# Designing a minibinder for the Moraxella atlantae inhibitor of g-type lysozyme

The target is the inhibitor of g-type lysozyme from Moraxella atlantae.

Target sequence: MKKLTAYALITHAKTLKQLLTLTCLVSLASLATAASKPIEFGKGQIAATYIGKLAPRQTEQRYHLYAKRGQHMTMTLAPRPDTPEFANVGEVIAPDGSYEGGKGTRIYQGCLPTTGRYQLRVARNLMATHGGVAGYRMTVKILPPTDSRAYCK

Starting binder sequence: MSLAKELFELLKEKIENDEELASKYGPLPDYENPGKADPGSPYIQVKQEGDNLKILEIDKDTGEITSIIVVDVDDDLEALADEIVDQLKN

Modelled complex:
């Protein structure tokens, strides 16, 4: 019985390892991928809009985009009338981990410091929340490098 | 009926009954036949991708996506449609 259990465990470990590797890759990749959403722009559009909400136990949602140093970007948040709370904390996180942001509606307006993958973070105010659904409408505007020169040197 | 189709039907009704949006988009085609849109008018598609619904504005002549609104899937499709309609006016 012990030898049979050990053999079955080893055989199950091979199959389970392949299945767990596929399931864990899908689950871990899905969890990691679902934690950050790509920001997509229509052809020739400089703005992208996301209408979202944070569930009662959800503290944040992240988004990502690729941008170049010197591009001008704005990030704004607005409340949704159909949710009891407003997810009004936002951050722009540069590829080197530096960040800017705050609370309110105008989260970021400025010239991006580096080229690479940026993260945008929308969060509830942990000091003020009662754990309700926190809604937001996020608008991200990013100018192409040429148009950004009017604002960024 | 899919969530994407349900949301589309709500948007079609609201757009066609809103004076500003009806002027911009005109009558929307059936969900199943987007290529039947009026010549030269942009049209709307809705597709679901995971936990998101995407509202795509498409140039009929080029087939290019010219605007994207992304929404989290929600039980209250009527409220989502109202938020989307409000955003389309911006």
């Amino acid at each position: 019985m012990k030898k049979l259990t050990a053999y079955a465990l080893i055989t199950h470990a091979k199959t389970l390892k392949q299945l767990l590797t596929l399931t864990c890759l899908v689950s871990l990749a899905s969890l990691a991928t679902a934690a950050s959403k790509p920001i997509e722009f229509g052809k020739g559009q400089i703005a992208a809009t996301y209408i979202g909400k944070l569930a009662p136990r959800q503290t944040e949602q992240r988004y990502h985009l690729y941008a170049k140093r010197g591009q001008h970007m704005t990030m704004t948040l607005a409340p949704r009338p159909d949710t009891p709370e407003f997810a009004n904390v936002g951050e722009v996180i540069a590829p080197d981990g530096s960040y800017e942001g705050g609370k309110g509606t105008r989260i970021y307006q400025g010239c991006l410091p580096t080229t690479g993958r940026y993260q945008l973070r929308v969060a509830r105010n942990l000091m003020a929340t009662h754990g309700g659904v926190a809604g937001y409408r996020m608008t991200v505007k990013i100018l192409p490098p040429t148009d950004s020169r009017a604002y960024c040197k | 009926m899919s969530l994407a189709k349900e949301l589309f039907e709500l948007l079609k009704e609201k757009i066609e009954n809103d004076e500003e949006l009806a002027s911009k988009y005109g009558p929307l085609p059936d969900y199943e036949n987007p290529g039947k849109a009026d010549p030269g008018s942009p049209y709307i598609q809705v597709k679901q991708e995971g936990d998101n619904l995407k509202i795509l504005e498409i140039d009929k002549d080029t087939g290019e996506i010219t605007s994207i609104i992304v929404v989290d899937v929600d039980d209250d499709l009527e409220a989502l449609a109202d938020e989307i309609v409000d955003q389309l006016k911006n």

Every structure and outcome described here is a computational prediction, not a measurement.

## The binder's second strand and third helix

Problem: What does p.Asn52Gly do in the starting binder's second strand?

Solution: The variant scores below the start, which remains the running best. Asn52 hydrogen-bonds to target Lys37, whereas glycine makes no lasting contact. Glycine's flexibility may also loosen the strand.

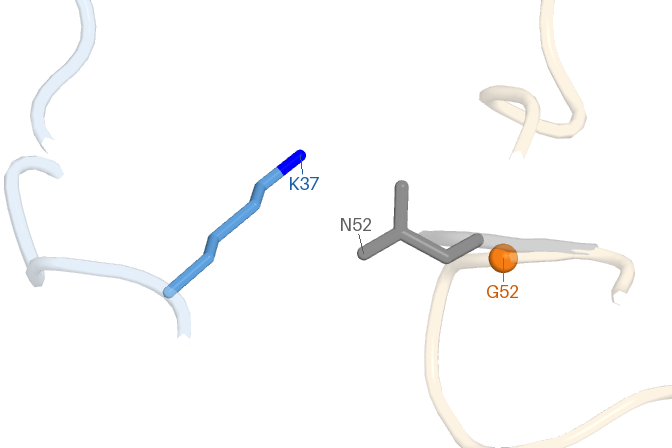
The p.Asn52Gly substitution near target Lys37, with the old side chain in gray, the new in orange and target residues in blue. Only one of the repeated predictions is pictured each time, with dashes for its possible hydrogen bonds; the description keeps to bonds found in a majority of the models.

Problem: How does p.Asp86Trp fare in the third helix?

Solution: It gives a poorer predicted binder. Asp86 forms a salt bridge with target Arg137. Tryptophan rests against that arginine, but a neutral ring apparently cannot replace the charge pair.

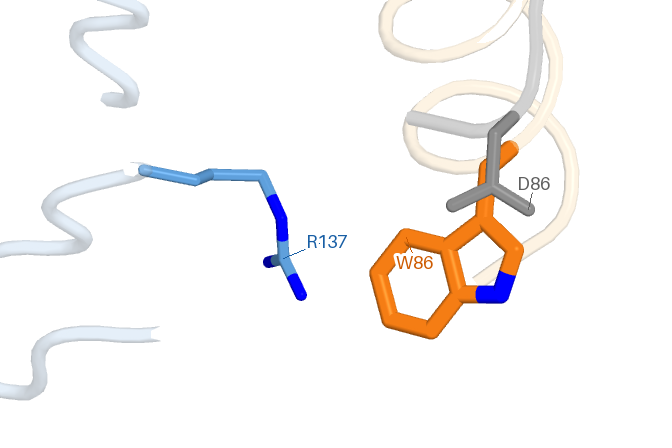
The p.Asp86Trp substitution beside target Arg137.

Problem: What follows from p.Lys54Tyr/p.Asp72Arg, in the second and third strands?

Solution: The pair is predicted to be severely damaging, and the binder can no longer be placed reliably. Lys54 normally pairs with target Glu40, and Asp72 with target Lys37. Both salt bridges become impossible, and arginine could repel the lysine, but neither substitution is tested alone.

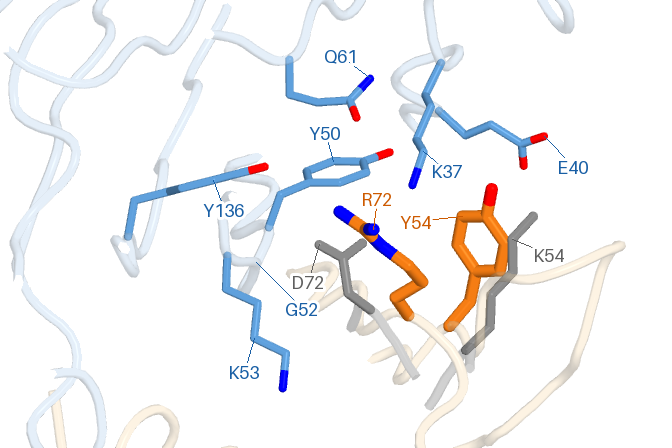
The p.Lys54Tyr/p.Asp72Arg substitutions, with target residues including Lys37, Glu40 and Lys53.

Problem: Can the third helix take p.Glu83Ser/p.Ile84Gln?

Solution: This variant scores far below the running best, with no trustworthy binding position. Glu83 lies against target Ile51, Arg80 and Pro81 and forms a salt bridge with target Arg137, while Ile84 only grazes Ile51. Serine lacks glutamate's reach and charge, though Gln84 may share the blame.

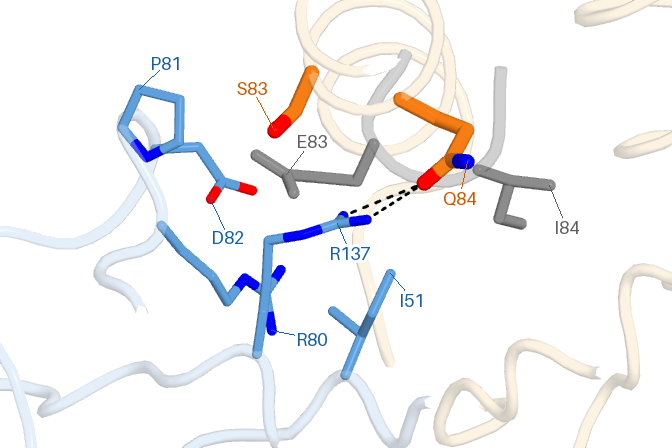
The p.Glu83Ser/p.Ile84Gln substitutions near target Ile51, Arg80, Pro81 and Arg137.

Problem: What about p.Glu83Tyr alone?

Solution: The result is a much poorer predicted binder, again without a dependable placement. Tyrosine offers ample surface but no negative charge for target Arg137, suggesting that bulk cannot stand in for glutamate.

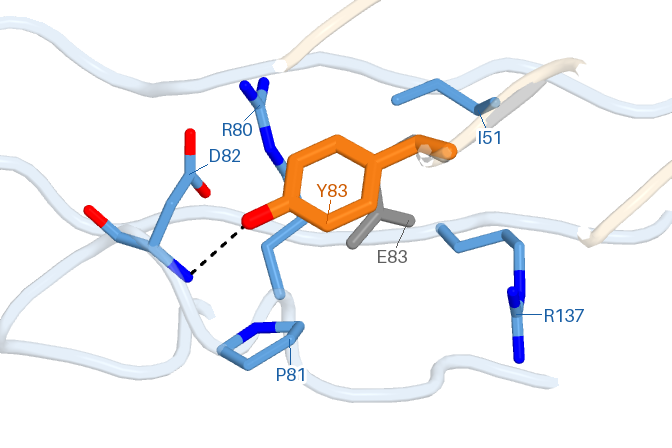
The p.Glu83Tyr substitution near target Ile51, Arg80, Pro81 and Arg137.

Problem: How does p.Asp86Glu, which lengthens the acid by one carbon, compare?

Solution: It scores below the running best. The salt bridge to target Arg137 disappears, and Glu86 finds no steady partner. Where the charge sits seems to matter here.

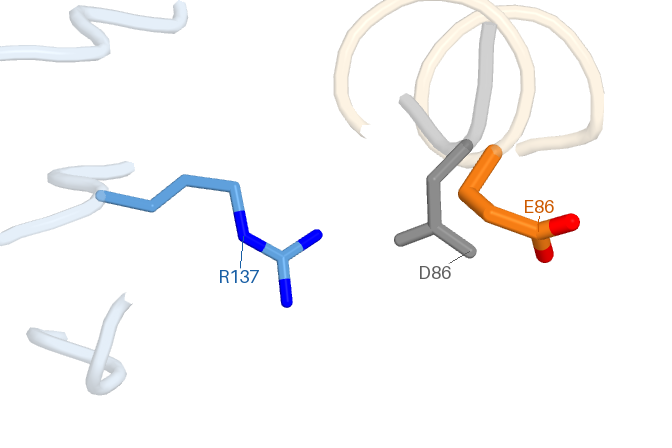
The p.Asp86Glu substitution beside target Arg137.

Problem: What happens with p.Ile84Met in the same helix?

Solution: The substitution is predicted to be damaging, so the start is still the running best. Methionine makes fuller contact with target Ile51, and binder Glu83 gains a salt bridge to target Arg80. However, binder Asp74 loses its own bridge to Arg80, and binder Glu49 approaches the like-charged target Glu40. These shifts may outweigh the added packing.

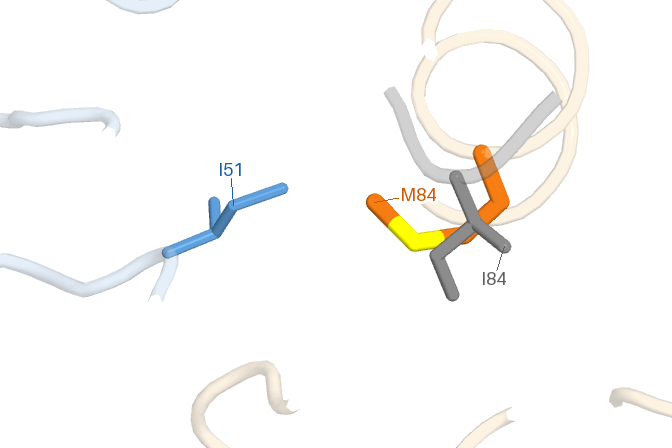
The p.Ile84Met substitution beside target Ile51.

## The third strand and its neighbours

Problem: What is the effect of p.Glu64Asp/p.Ile65Val, in the loop entering the third strand?

Solution: This variant scores above the start and becomes the running best. Both shorter residues keep their predecessors' contacts with target Lys43: a salt bridge from position 64 and a backbone hydrogen bond from 65. Elsewhere, binder Asp51 gains a salt bridge to target Lys37, which may help. Neither substitution can be credited individually.

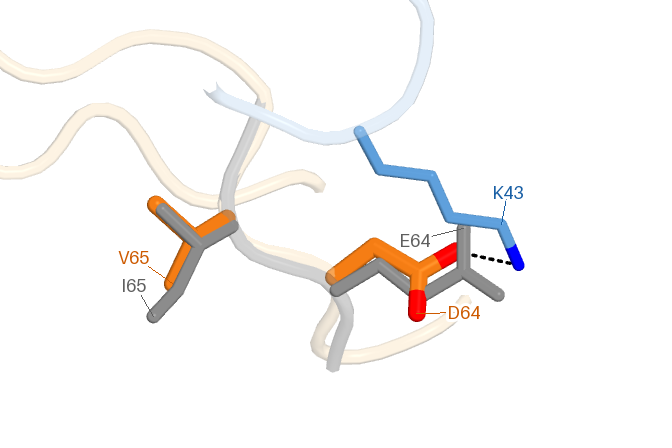
The p.Glu64Asp/p.Ile65Val substitutions beside target Lys43.

Problem: How does the third strand respond to p.Ser67Glu/p.Asp72Ala?

Solution: Predicted binding is far poorer. Position 67 only brushes target Gly42 and Gln45, before and after. Ala72 keeps the backbone hydrogen bond to target Ile51 but loses aspartate's salt bridge to Lys37 and its contacts with Gly52 and Lys53. Those losses are the likelier cause, though the pair is not separated.

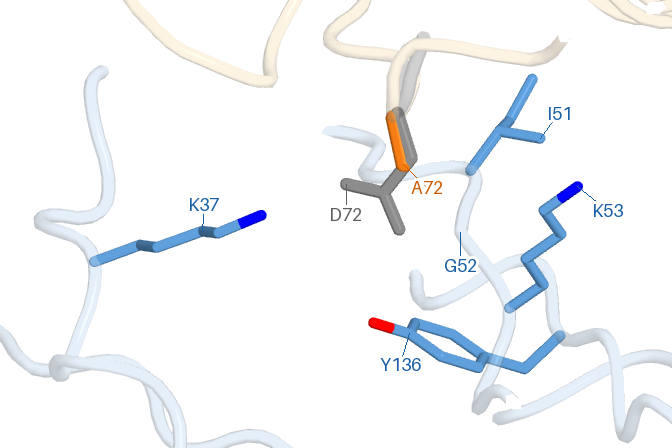
The p.Asp72Ala substitution near target Lys37, Ile51, Gly52 and Lys53.

Problem: What comes of p.Thr66Asn/p.Gln87Tyr, in the third strand and third helix?

Solution: The variant scores far below the running best, and its position on the target is uncertain. Thr66 had a backbone hydrogen bond with target Gln45, and Gln87 hydrogen-bonded to target Thr49 and Arg137. Asparagine suits strands less than threonine does, and tyrosine may crowd the glutamine's site. Either could be responsible.

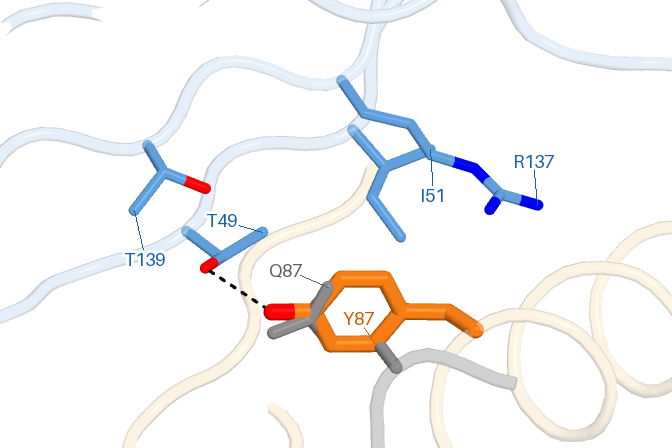
The p.Gln87Tyr substitution near target Thr49, Ile51, Arg137 and Thr139.

Problem: How does p.Ile69Gln fare in the middle of the strand?

Solution: It is predicted to be highly damaging, leaving no credible arrangement of the complex. Ile69 sits against target Ile51, and a polar amide is probably a poor partner for that hydrocarbon side chain.

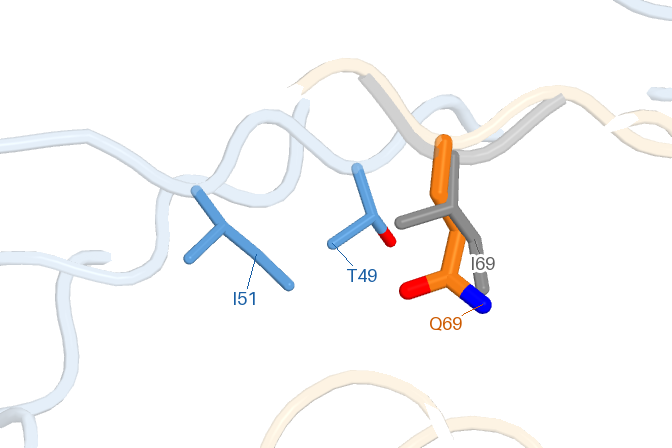
The p.Ile69Gln substitution near target Thr49 and Ile51.

## Around the target's arginines and lysines

Problem: What does p.Asp86Asn do in the third helix?

Solution: It yields a much poorer predicted binder. Asparagine has nearly aspartate's shape but no charge, and the salt bridge to target Arg137 fades to a glancing contact. Together with the tryptophan and glutamate variants, this suggests the site needs both negative charge and short reach.

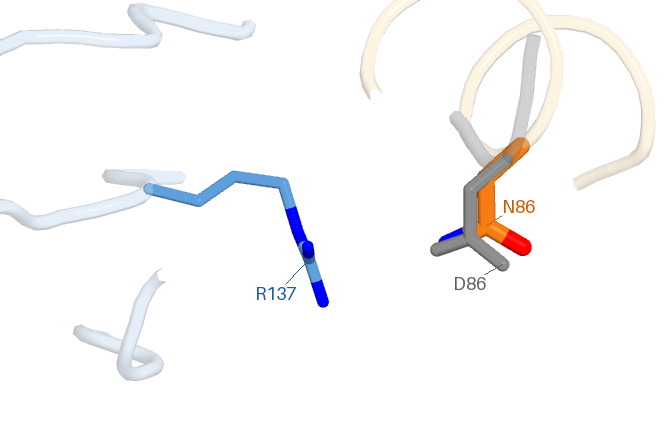
The p.Asp86Asn substitution beside target Arg137.

Problem: What about p.Leu80Met/p.Glu83Asp in that helix?

Solution: The pair scores far below the running best. Met80 loses leucine's faint contacts with target Ile51 and Arg80. Asp83 forms salt bridges with target Arg80 and Arg137, but binder Asp74 loses its bridge to Arg80, as does binder Asp51 with target Lys37. The shorter acid may pull the interface out of alignment, though methionine could contribute.

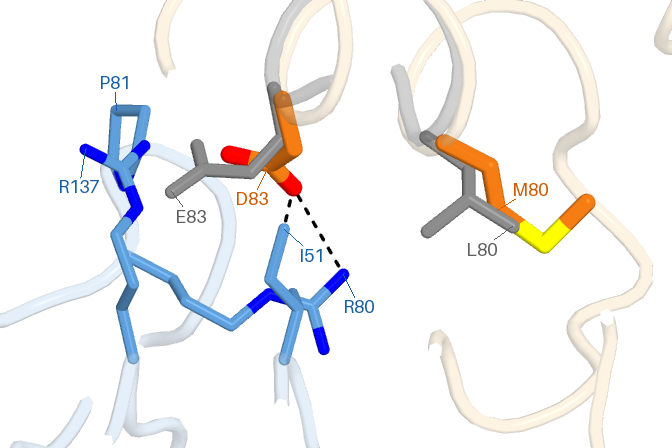
The p.Leu80Met/p.Glu83Asp substitutions near target Ile51, Arg80, Pro81 and Arg137.

Problem: How do the second and third strands take p.Asn52Asp/p.Ser67Thr?

Solution: The combination is predicted to be damaging. Asp52 turns a hydrogen bond with target Lys37 into a salt bridge, but neighbouring binder Asp51 loses its bridge, so the lysine seems merely to change partners. Thr67 stays marginal, skimming target Gly42. The contacts do not clearly explain the decline.

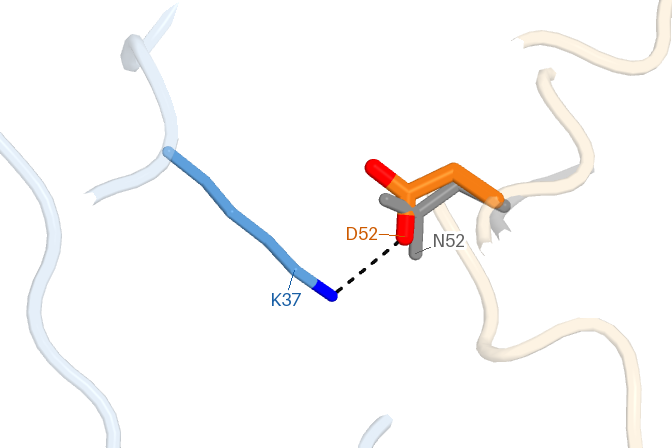
The p.Asn52Asp substitution beside target Lys37.

Problem: What follows from p.Asp75Glu, in the loop after the third strand?

Solution: This is a better predicted binder and the new running best. Asp75 had no lasting contact, whereas the longer glutamate reaches target Lys53 and forms a salt bridge with target Arg80.

The binder also shifts. Its Val65, Thr66 and Ile68 gain backbone hydrogen bonds to target Gln45, Ile46 and Ala47, respectively, while salt bridges from binder Asp51, Lys54 and Asp64 are lost. The extended strand pairing and new charge pair plausibly outweigh those losses.

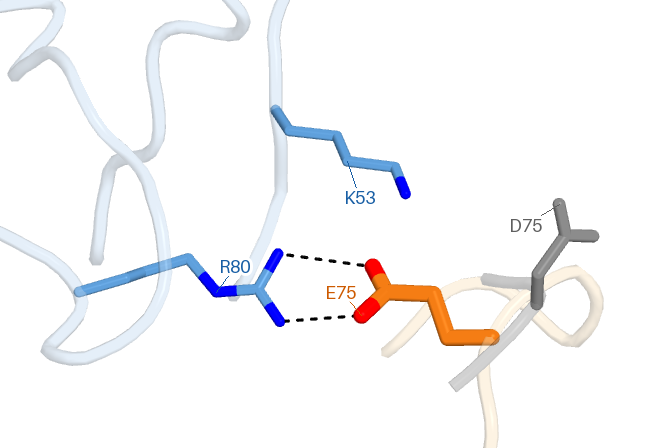
The p.Asp75Glu substitution near target Lys53 and Arg80.

## Along the paired strands

Problem: How does p.Ile69Thr compare in the third strand?

Solution: It scores far below the running best. Threonine still meets target Ile51 and adds contact with Thr49, but binder Asp86 and Gln87 lose their bonds to target Arg137. As with glutamine, a polar side chain here appears unable to seat the binder the way isoleucine does.

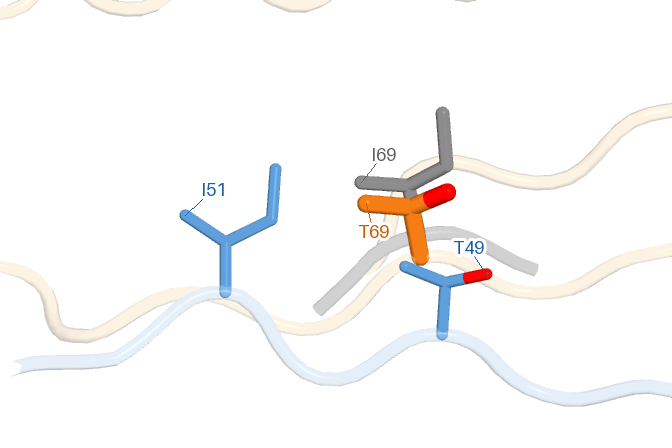
The p.Ile69Thr substitution near target Thr49 and Ile51.

Problem: What is the effect of p.Val65Tyr, just before the strand?

Solution: The variant is a poorer predicted binder. Tyrosine leans against target Gly42 and Gln45, but the backbone hydrogen bonds from binder position 65 to Gln45 and from Thr66 to target Ile46 vanish. The ring may pry this end of the pairing apart.

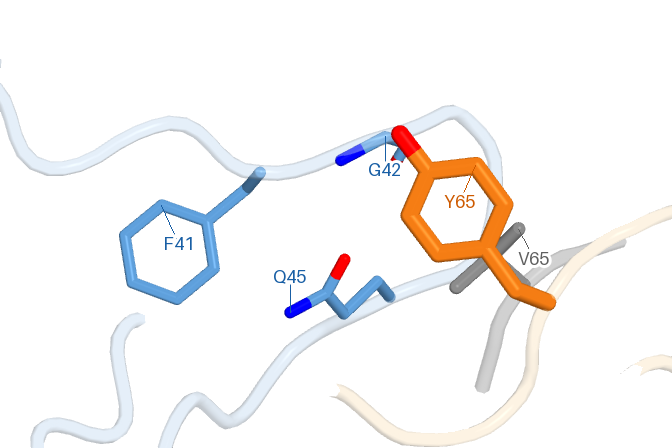
The p.Val65Tyr substitution near target Phe41, Gly42 and Gln45.

Problem: What happens with p.Ile68Val within the strand?

Solution: The substitution is predicted to be advantageous and is carried forward. Valine keeps the backbone hydrogen bonds to target Ala47 and Thr49 while giving up isoleucine's contacts with Gln45 and Ala48. A smaller side chain may ease the fit, but the contacts alone do not explain the gain.

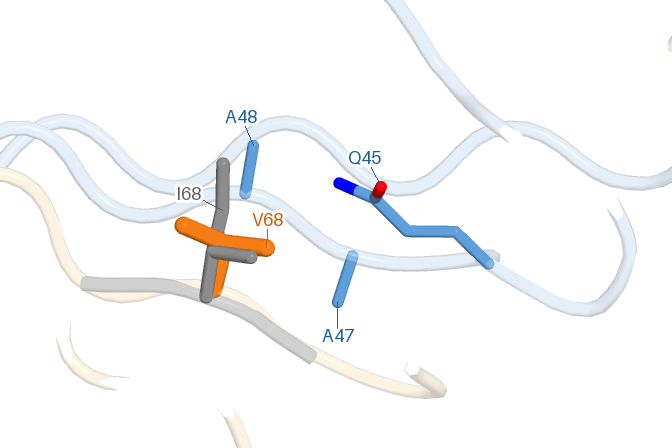
The p.Ile68Val substitution near target Gln45, Ala47 and Ala48.

## What this target wants from a binder

The best design carries p.Glu64Asp/p.Ile65Val/p.Ile68Val/p.Asp75Glu. It scores far above the start, and its interface is predicted with confidence.

Final binder sequence: MSLAKELFELLKEKIENDEELASKYGPLPDYENPGKADPGSPYIQVKQEGDNLKILEIDKDTGDVTSVIVVDVDEDLEALADEIVDQLKN

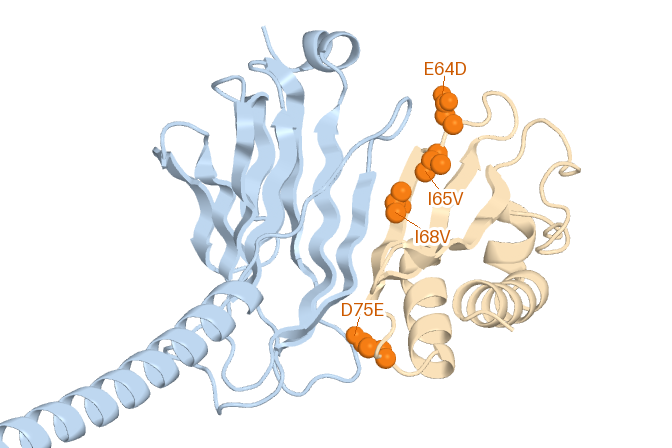
The whole final complex, with the target in pale blue, the binder in pale orange and side chains that differ from the start as orange spheres.

The predictions favor a binder strand that pairs with the target's backbone from Gln45 to Ile51, through binder Val65, Thr66, Val68 and Val70. Compact valines suit positions 65 and 68. Hydrophobic binder residues Ile69 and Val71 cover target Ile51, while Val70 meets target Tyr50.

They also favor acids of particular lengths facing the target's arginines: Glu75 for Arg80, Glu83 for Arg80 and Arg137, and Asp86 for Arg137. Binder Gln87 adds a hydrogen bond to Arg137 and contact with target Thr49.

The models argue against polar residues at binder position 69, aromatic rings at 65, 83 or 86, and neutralizing or lengthening Asp86. Replacing Asp72 also looks risky, although it is only changed in pairs and before the binder shifts. An added contact is predicted to be a poor bargain when it disturbs the strand pairing or the arginine salt bridges.